How does an antibody grip a surface that is greasy in one spot, positive in the next and negative just beyond? That is the problem posed by this site on a DUF448 domain-containing protein from Actinomycetota, where loops set leucines and exposed backbone among arginines, a lysine and several acidic side chains. Every structure and binding effect described here is computed, with nothing measured at the bench.

The target sequence: MTEPVRTCVGCGRKAPQSELARFAAPDGTLVADRKRRLSGRGAYTCRSAACFERARARRAFARTLRRAVAVPAGLNALLDEG

The starting antibody Fv: VH: EVQLVESGGGLVQPGGSLRLSCAASGFTFSSYVMSWVRQAPGKGLEWVSVIKIRGTTYYADSVKGRFTISRHNSKNTLYLQMNSLRAEDTAVYYCARIDWDDAVWGQGTTVTVSS VL: DIVMTQSPSFLSASVGDRVTITCRASQGINTNVAWYQQKPGKAPKLLIYAVKYLDSGVPSRFSGSGSGTEFTLTISSLQPEDFATYYCQQLDNLARLTFGQGTKLEIK

A model of the two together, with the target as the first chain:
Amino acid sequence: MTEPVRTCVGCGRKAPQSELARFAAPDGTLVADRKRRLSGRGAYTCRSAACFERARARRAFARTLRRAVAVPAGLNALLDEG
Amino acid sequence: EVQLVESGGGLVQPGGSLRLSCAASGFTFSSYVMSWVRQAPGKGLEWVSVIKIRGTTYYADSVKGRFTISRHNSKNTLYLQMNSLRAEDTAVYYCARIDWDDAVWGQGTTVTVSS
Amino acid sequence: DIVMTQSPSFLSASVGDRVTITCRASQGINTNVAWYQQKPGKAPKLLIYAVKYLDSGVPSRFSGSGSGTEFTLTISSLQPEDFATYYCQQLDNLARLTFGQGTKLEIK
């Protein structure tokens, strides 16, 4: 096993990073970074809308990324409902 | 190499039906949301439908009730069943894997609805 | 549905010109905007995602900006290979895509 393990900031589950969705906020606006092309600190969630929305509601993105974060509408659109 | 290859286009009369297929390769098909986008001759791009990883679907209003998107994950294949076809459905139909930070398009398959 | 309206619909410019294409959304709730280039007979190609981030291999003369309801694509120094039709695109909460009607860019 050579892949980093990350924690979903919505539900706390730990998983290999390839199983999770990655987000970054290089200028303070959250963007999806599935290809992991954006440098700096990332926040990870399960690939589920529920985990994303829990992270949003708990302000977990700002806490994890250590900065103010705007969360655009529609970022959970490509995640599953559960 | 990531590839999407559409097939099943052709000439059909109004009121007819046609099924499009899209063969996917080079990526884990079951992990991606998939879309159909069409382009009428000389016109712009029009989104048609999307299917999510667990099978939830959404449709453009212009096709709702007539078109059905589906996927067969073990065959790496996306489908579009088109019923009650109309002249305005004439277009090149693209299979697309559209993410926030990436987009992969097939070459398209042509559907012509004409008497 | 959200309507994305591009202006201009047609643009004629010379090599070396700076060109700007504008896209307006009917609702000011989406910052998940992409820009595509499409050449005749070919599928669209992603240029910019999330308003301003360049896709891999896209020349730095392309840039994007905007917020709220207004978004722009800028080509800082037009090249002959930039002859194409350009589309903006957004995703809504239901993974619906909405494309602008396109801007055809012709090189003098």

Numbering runs sequentially along each chain, without an antibody scheme. Binder residues are always labelled heavy or light, and unlabelled residues belong to the target. Each mutant is compared with the parent sequence, meaning the best design up to that point.

## Heavy W100→R

Heavy W100→R is predicted to bind far worse. The tryptophan, in CDR-H3, rests against a nonpolar patch formed by target A32, L75, L78 and L79. With arginine there, the complex has no reliable model. A likely reason is the cost of putting a charge among leucines while giving up a broad aromatic surface.

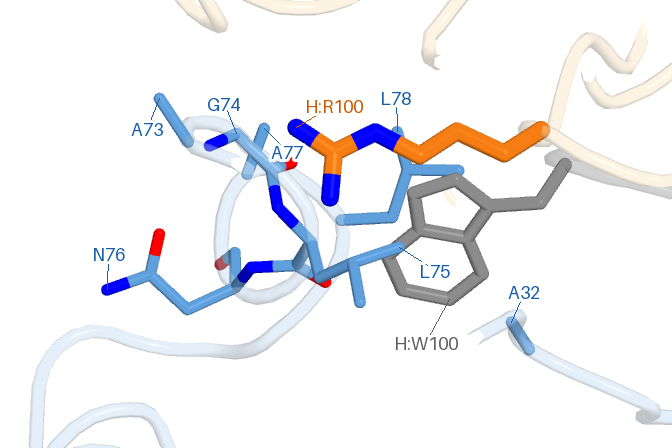
Heavy W100→R overlaid on the parent's pose near target A32, L75 and L78, with the old side chain gray, the new one orange and the target blue. Here and below, any dashes link polar atoms that lie close in one sampled model; the discussion ignores those that don't recur across predictions.

## Heavy D101→Y

The predicted effect of heavy D101→Y is strongly negative. This CDR-H3 aspartate lies against target D33 and R34 and hydrogen-bonds to the backbone of R34 and K35, while its own backbone bonds to R37. The mutant cannot be placed with confidence. Tyrosine is probably too bulky for a spot where a short carboxylate meets the target's main chain.

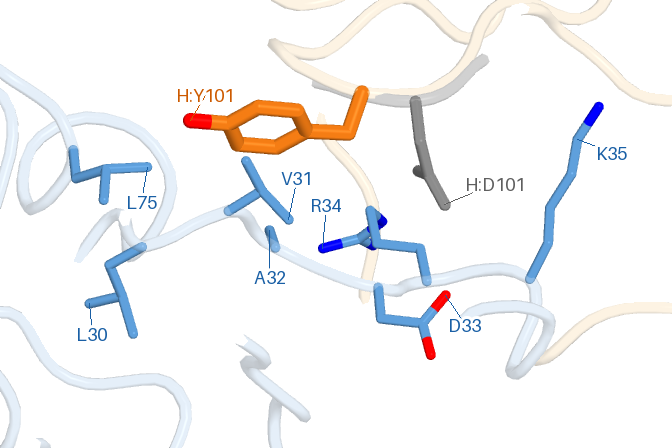
Heavy D101→Y beside target A32, D33, R34 and K35.

## Heavy K52→I

Heavy K52→I ranks far worse than the parent sequence. From CDR-H2, the lysine makes a salt bridge with target E81 and hydrogen bonds to the backbone of A77 and L79. An isoleucine side chain can do neither, which may be why no dependable pose emerges.

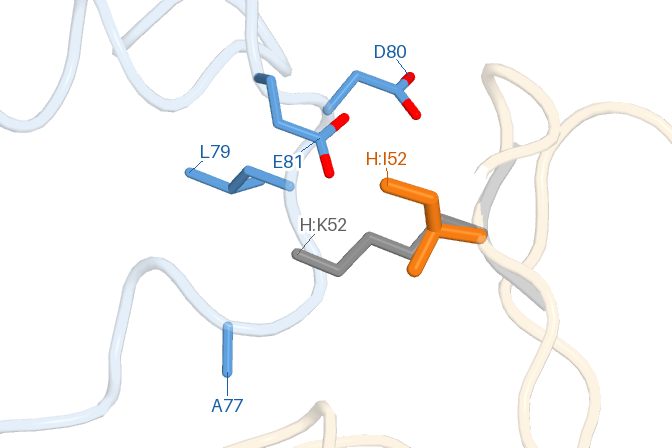
Heavy K52→I overlaid on the parent's pose, with target A77, L79, D80 and E81.

## Heavy S31→E + heavy W100→Y

Together, heavy S31→E + heavy W100→Y are predicted to strengthen binding. In CDR-H1, glutamate keeps serine's backbone hydrogen bond to target R34 and adds a salt bridge with R47. The tyrosine still covers A32, L75 and L78, gives up L79, and hydrogen-bonds to the backbone of G74, L75 and A77.

Both changes make chemical sense: one pairs opposite charges, and the other offers a ring to the leucines and a hydroxyl to the loop around them. Because they arrive together, neither can claim the credit. Both enter the parent sequence.

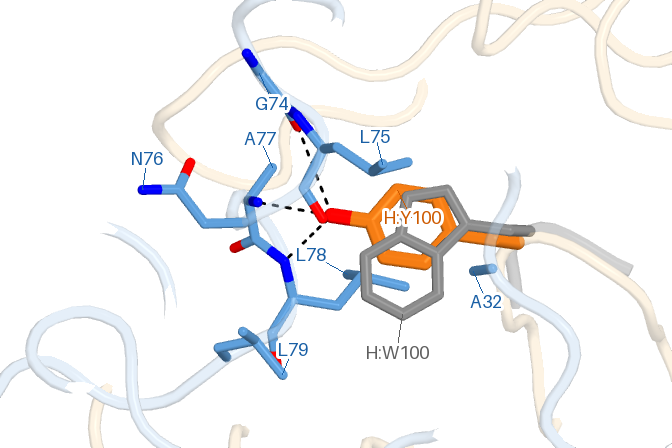
Heavy W100→Y among target A32, G74, L75, A77, L78 and L79.

## Heavy I53→R

Heavy I53→R ranks better and is carried forward. Isoleucine at this CDR-H2 position bonds to target D80 through its backbone. Arginine instead forms a salt bridge with D80 and lies against both D80 and R47. Approaching R47 brings two positive charges together, but the added contact and ion pair apparently outweigh that cost.

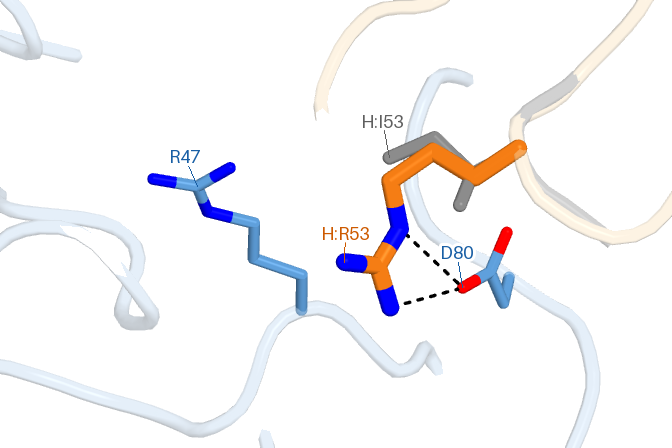
Heavy I53→R with target R47 and D80.

## Heavy R53→D + light S56→W

The pair heavy R53→D + light S56→W is predicted to weaken binding sharply. Aspartate puts a negative charge where arginine pairs with target D80, and tryptophan replaces a small CDR-L2 serine that hydrogen-bonds to R37. Charge repulsion, crowding or both could be responsible, and there is no trustworthy structure to tell them apart.

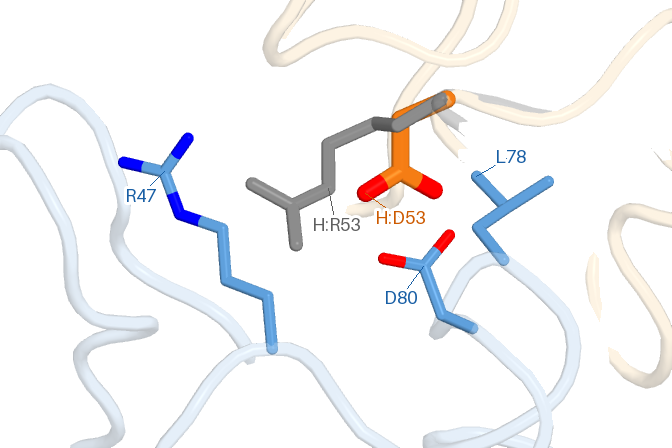
Heavy R53→D overlaid on the parent's pose, near target R47, L78 and D80.

## Light A95→G

Light A95→G has a positive predicted effect and joins the parent sequence. In CDR-L3, alanine and glycine alike only graze target A77 and L78. Elsewhere, light N30 gains contact with A73, while hydrogen bonds disappear between heavy K52 and L79, heavy Y58 and E81, and heavy Y100 and G74. Glycine may let the loop settle differently, but the contacts do not explain the gain.

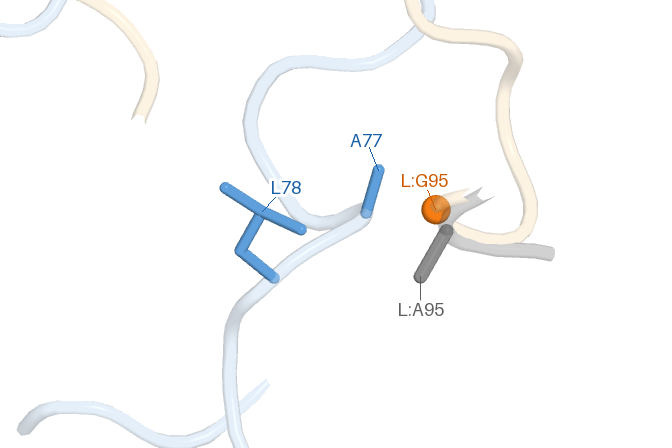
Light A95→G near target A77 and L78.

## Heavy V33→I + light Y53→L

With heavy V33→I + light Y53→L, the design ranks far worse. The CDR-H1 isoleucine touches target L78 as valine does. In CDR-L2, tyrosine spans P26, V31 and L38, whereas leucine reaches only V31. Heavy T56 also loses its packing against E81. Removing the broad ring is a plausible cause, although the extra bulk at heavy 33 cannot be ruled out.

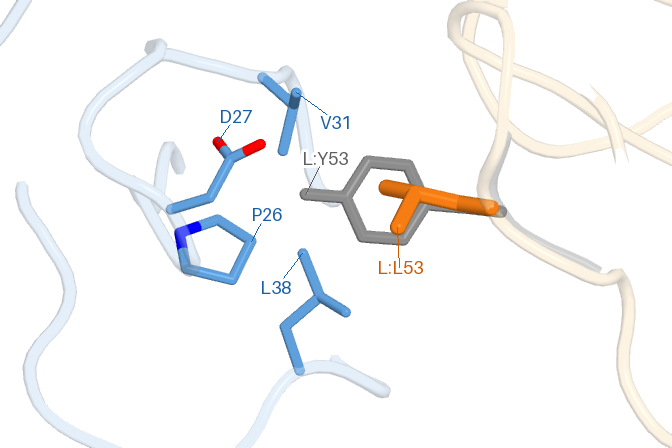
Light Y53→L facing target P26, D27, V31 and L38.

## Light Y49→F

Light Y49→F leaves predicted binding about the same, so the parent sequence keeps tyrosine. This framework residue leans on target R37, while phenylalanine merely brushes V31, R37 and L38. The hydroxyl and the closer contact seem to contribute little.

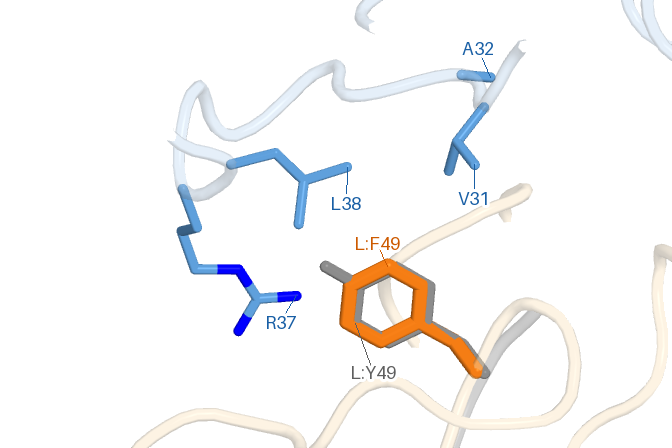
Light Y49→F with target V31, A32, R37 and L38.

## Light L94→F

The predicted effect of light L94→F is neutral, and the substitution is not kept. Both side chains at this CDR-L3 position make only glancing contact with target A77, so the ring presumably has little surface to bury.

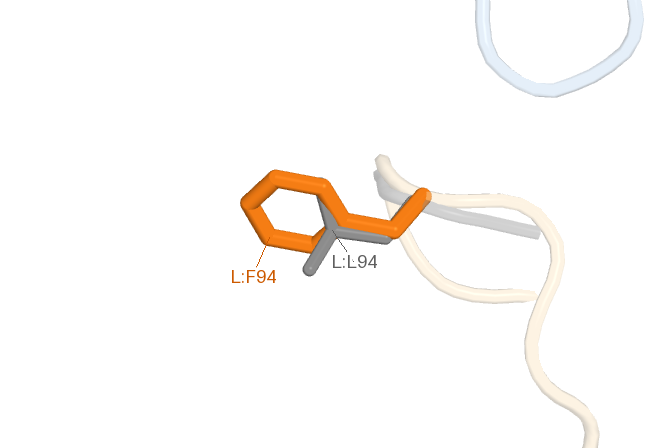
Light L94→F, with no target residue close enough to draw.

## Heavy R53→W

Heavy R53→W ranks about level with the parent sequence, and arginine stays. Tryptophan gives up the salt bridge to target D80, but lies against R47, L79 and D80 and hydrogen-bonds to the backbone of L78. Neighbouring contacts shift too, with heavy R54 moving its packing from D80 to G82. Wider contact, without a like charge beside R47, may compensate for the missing ion pair.

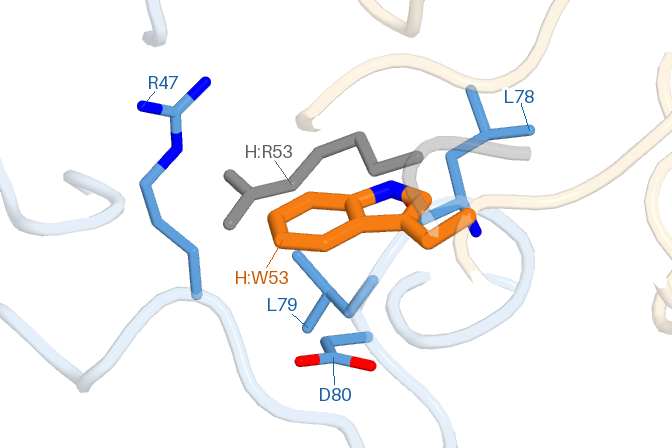
Heavy R53→W among target R47, L78, L79 and D80.

## Heavy D101→Q

Heavy D101→Q is predicted to bind worse. Locally the swap looks attractive: glutamine retains the hydrogen bonds to target R34, K35 and R37, and replaces the like-charge encounter with D33 by a hydrogen bond. However, heavy E31 loses its backbone bond to R34, and light Y49 and light S56 lose their contacts with R37. The short, negative aspartate may suit this mostly basic loop better and help hold it against both chains.

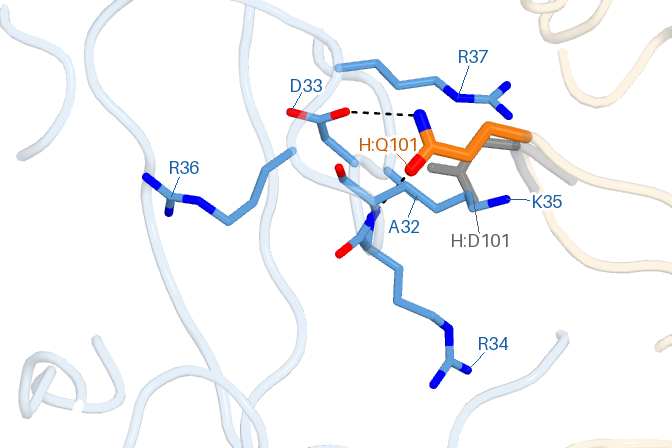
Heavy D101→Q alongside target D33, R34, K35 and R37.

## Heavy R53→K + heavy D101→I

Combining heavy R53→K + heavy D101→I has a large negative predicted effect, and the pose becomes uncertain. Lysine preserves the charge that pairs with target D80, while isoleucine has no polar side chain to offer the backbone of R34 and K35. The other mutants at heavy 101 make isoleucine the likelier culprit, though this pair does not isolate it.

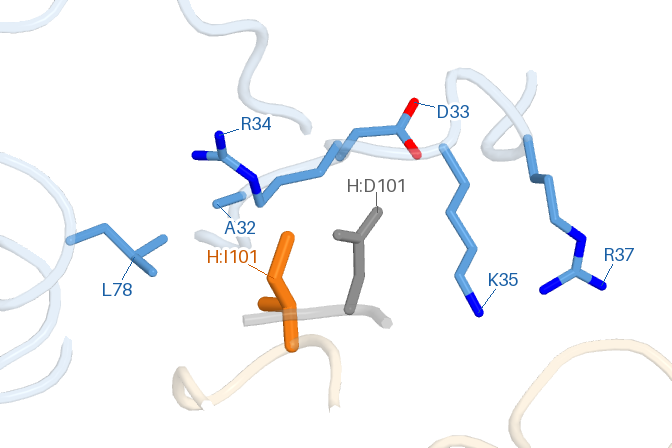
Heavy D101→I near target D33, R34, K35 and R37.

## Light L94→W

Light L94→W is predicted to bind about as well as the parent sequence, which retains leucine. Even tryptophan scarcely reaches target A77. Taken with the phenylalanine result, this suggests a position at the fringe of the interface, where extra bulk hardly matters.

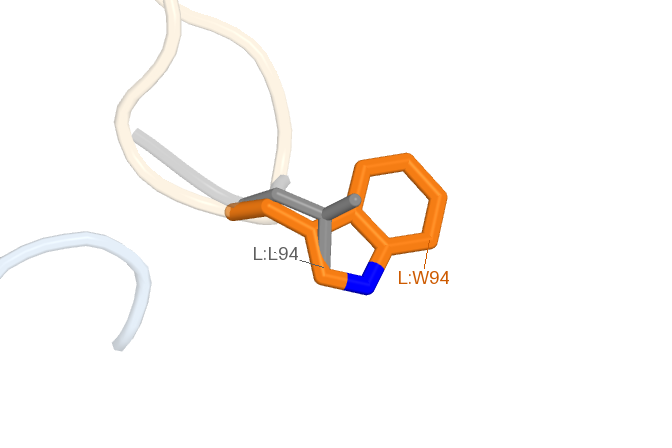
Light L94→W, with no target residue within drawing range.

## Heavy Y100→W + light T31→L

Heavy Y100→W + light T31→L ranks worse. Tryptophan regains contact with target L79 and bonds to the backbone of L75, but lacks tyrosine's hydrogen bonds to the backbone of A77 and L78. In CDR-L1, leucine sits against P72 just as threonine does. The result fits a useful role for the tyrosine hydroxyl, although the light-chain substitution may also contribute.

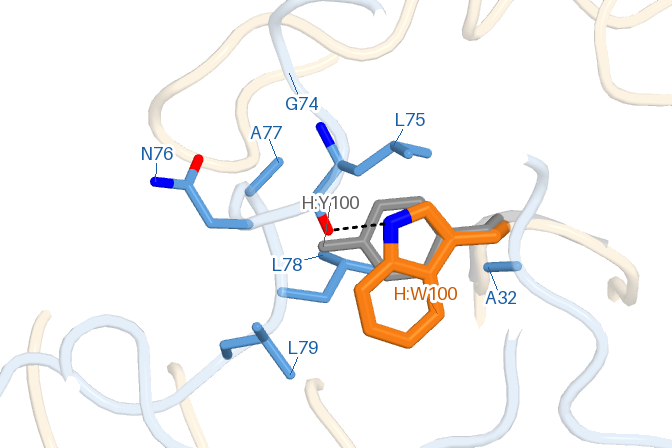
Heavy Y100→W among target A32, L75, A77, L78 and L79.

## What this target wants

The best design carries heavy S31→E + heavy I53→R + heavy W100→Y + light A95→G, and is predicted to bind far better than the starting Fv.

Its sequence: VH: EVQLVESGGGLVQPGGSLRLSCAASGFTFSEYVMSWVRQAPGKGLEWVSVIKRRGTTYYADSVKGRFTISRHNSKNTLYLQMNSLRAEDTAVYYCARIDYDDAVWGQGTTVTVSS VL: DIVMTQSPSFLSASVGDRVTITCRASQGINTNVAWYQQKPGKAPKLLIYAVKYLDSGVPSRFSGSGSGTEFTLTISSLQPEDFATYYCQQLDNLGRLTFGQGTKLEIK

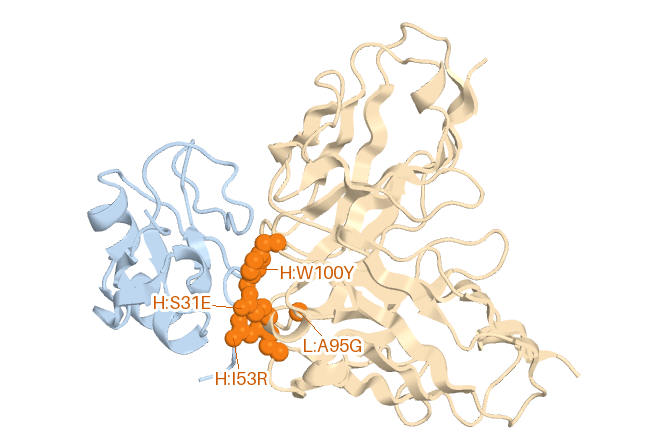
The final complex, with the target pale blue, the binder pale orange and the side chains that differ from the start as orange spheres.

The predictions favor an interface built around CDR-H3. Heavy 100 calls for an aromatic ring against target A32, L75 and L78, and the best design uses tyrosine, which also bonds to the backbone. Heavy 101 does best as a short aspartate on the basic loop, with heavy D99 and heavy D102 pairing with R34 and K35.

Around that core, the models favor matching charge locally. Heavy E31 faces R47 and light D55 faces R37, while light K52 meets D27. Near the target's acidic tail, heavy 52 prefers a hydrogen-bonding lysine to isoleucine, and heavy 53 takes either arginine or tryptophan, each large enough to touch both R47 and D80. The ring of light Y53 appears worth keeping over P26, V31 and L38, and glycine is preferred to alanine at light 95 for reasons that remain unclear.

The predictions argue against putting a charge into the leucine patch, replacing heavy D101 with a larger neutral residue and, less certainly, placing an acid opposite D80. Enlarging light 94 or removing the hydroxyl of light Y49 brings no expected benefit.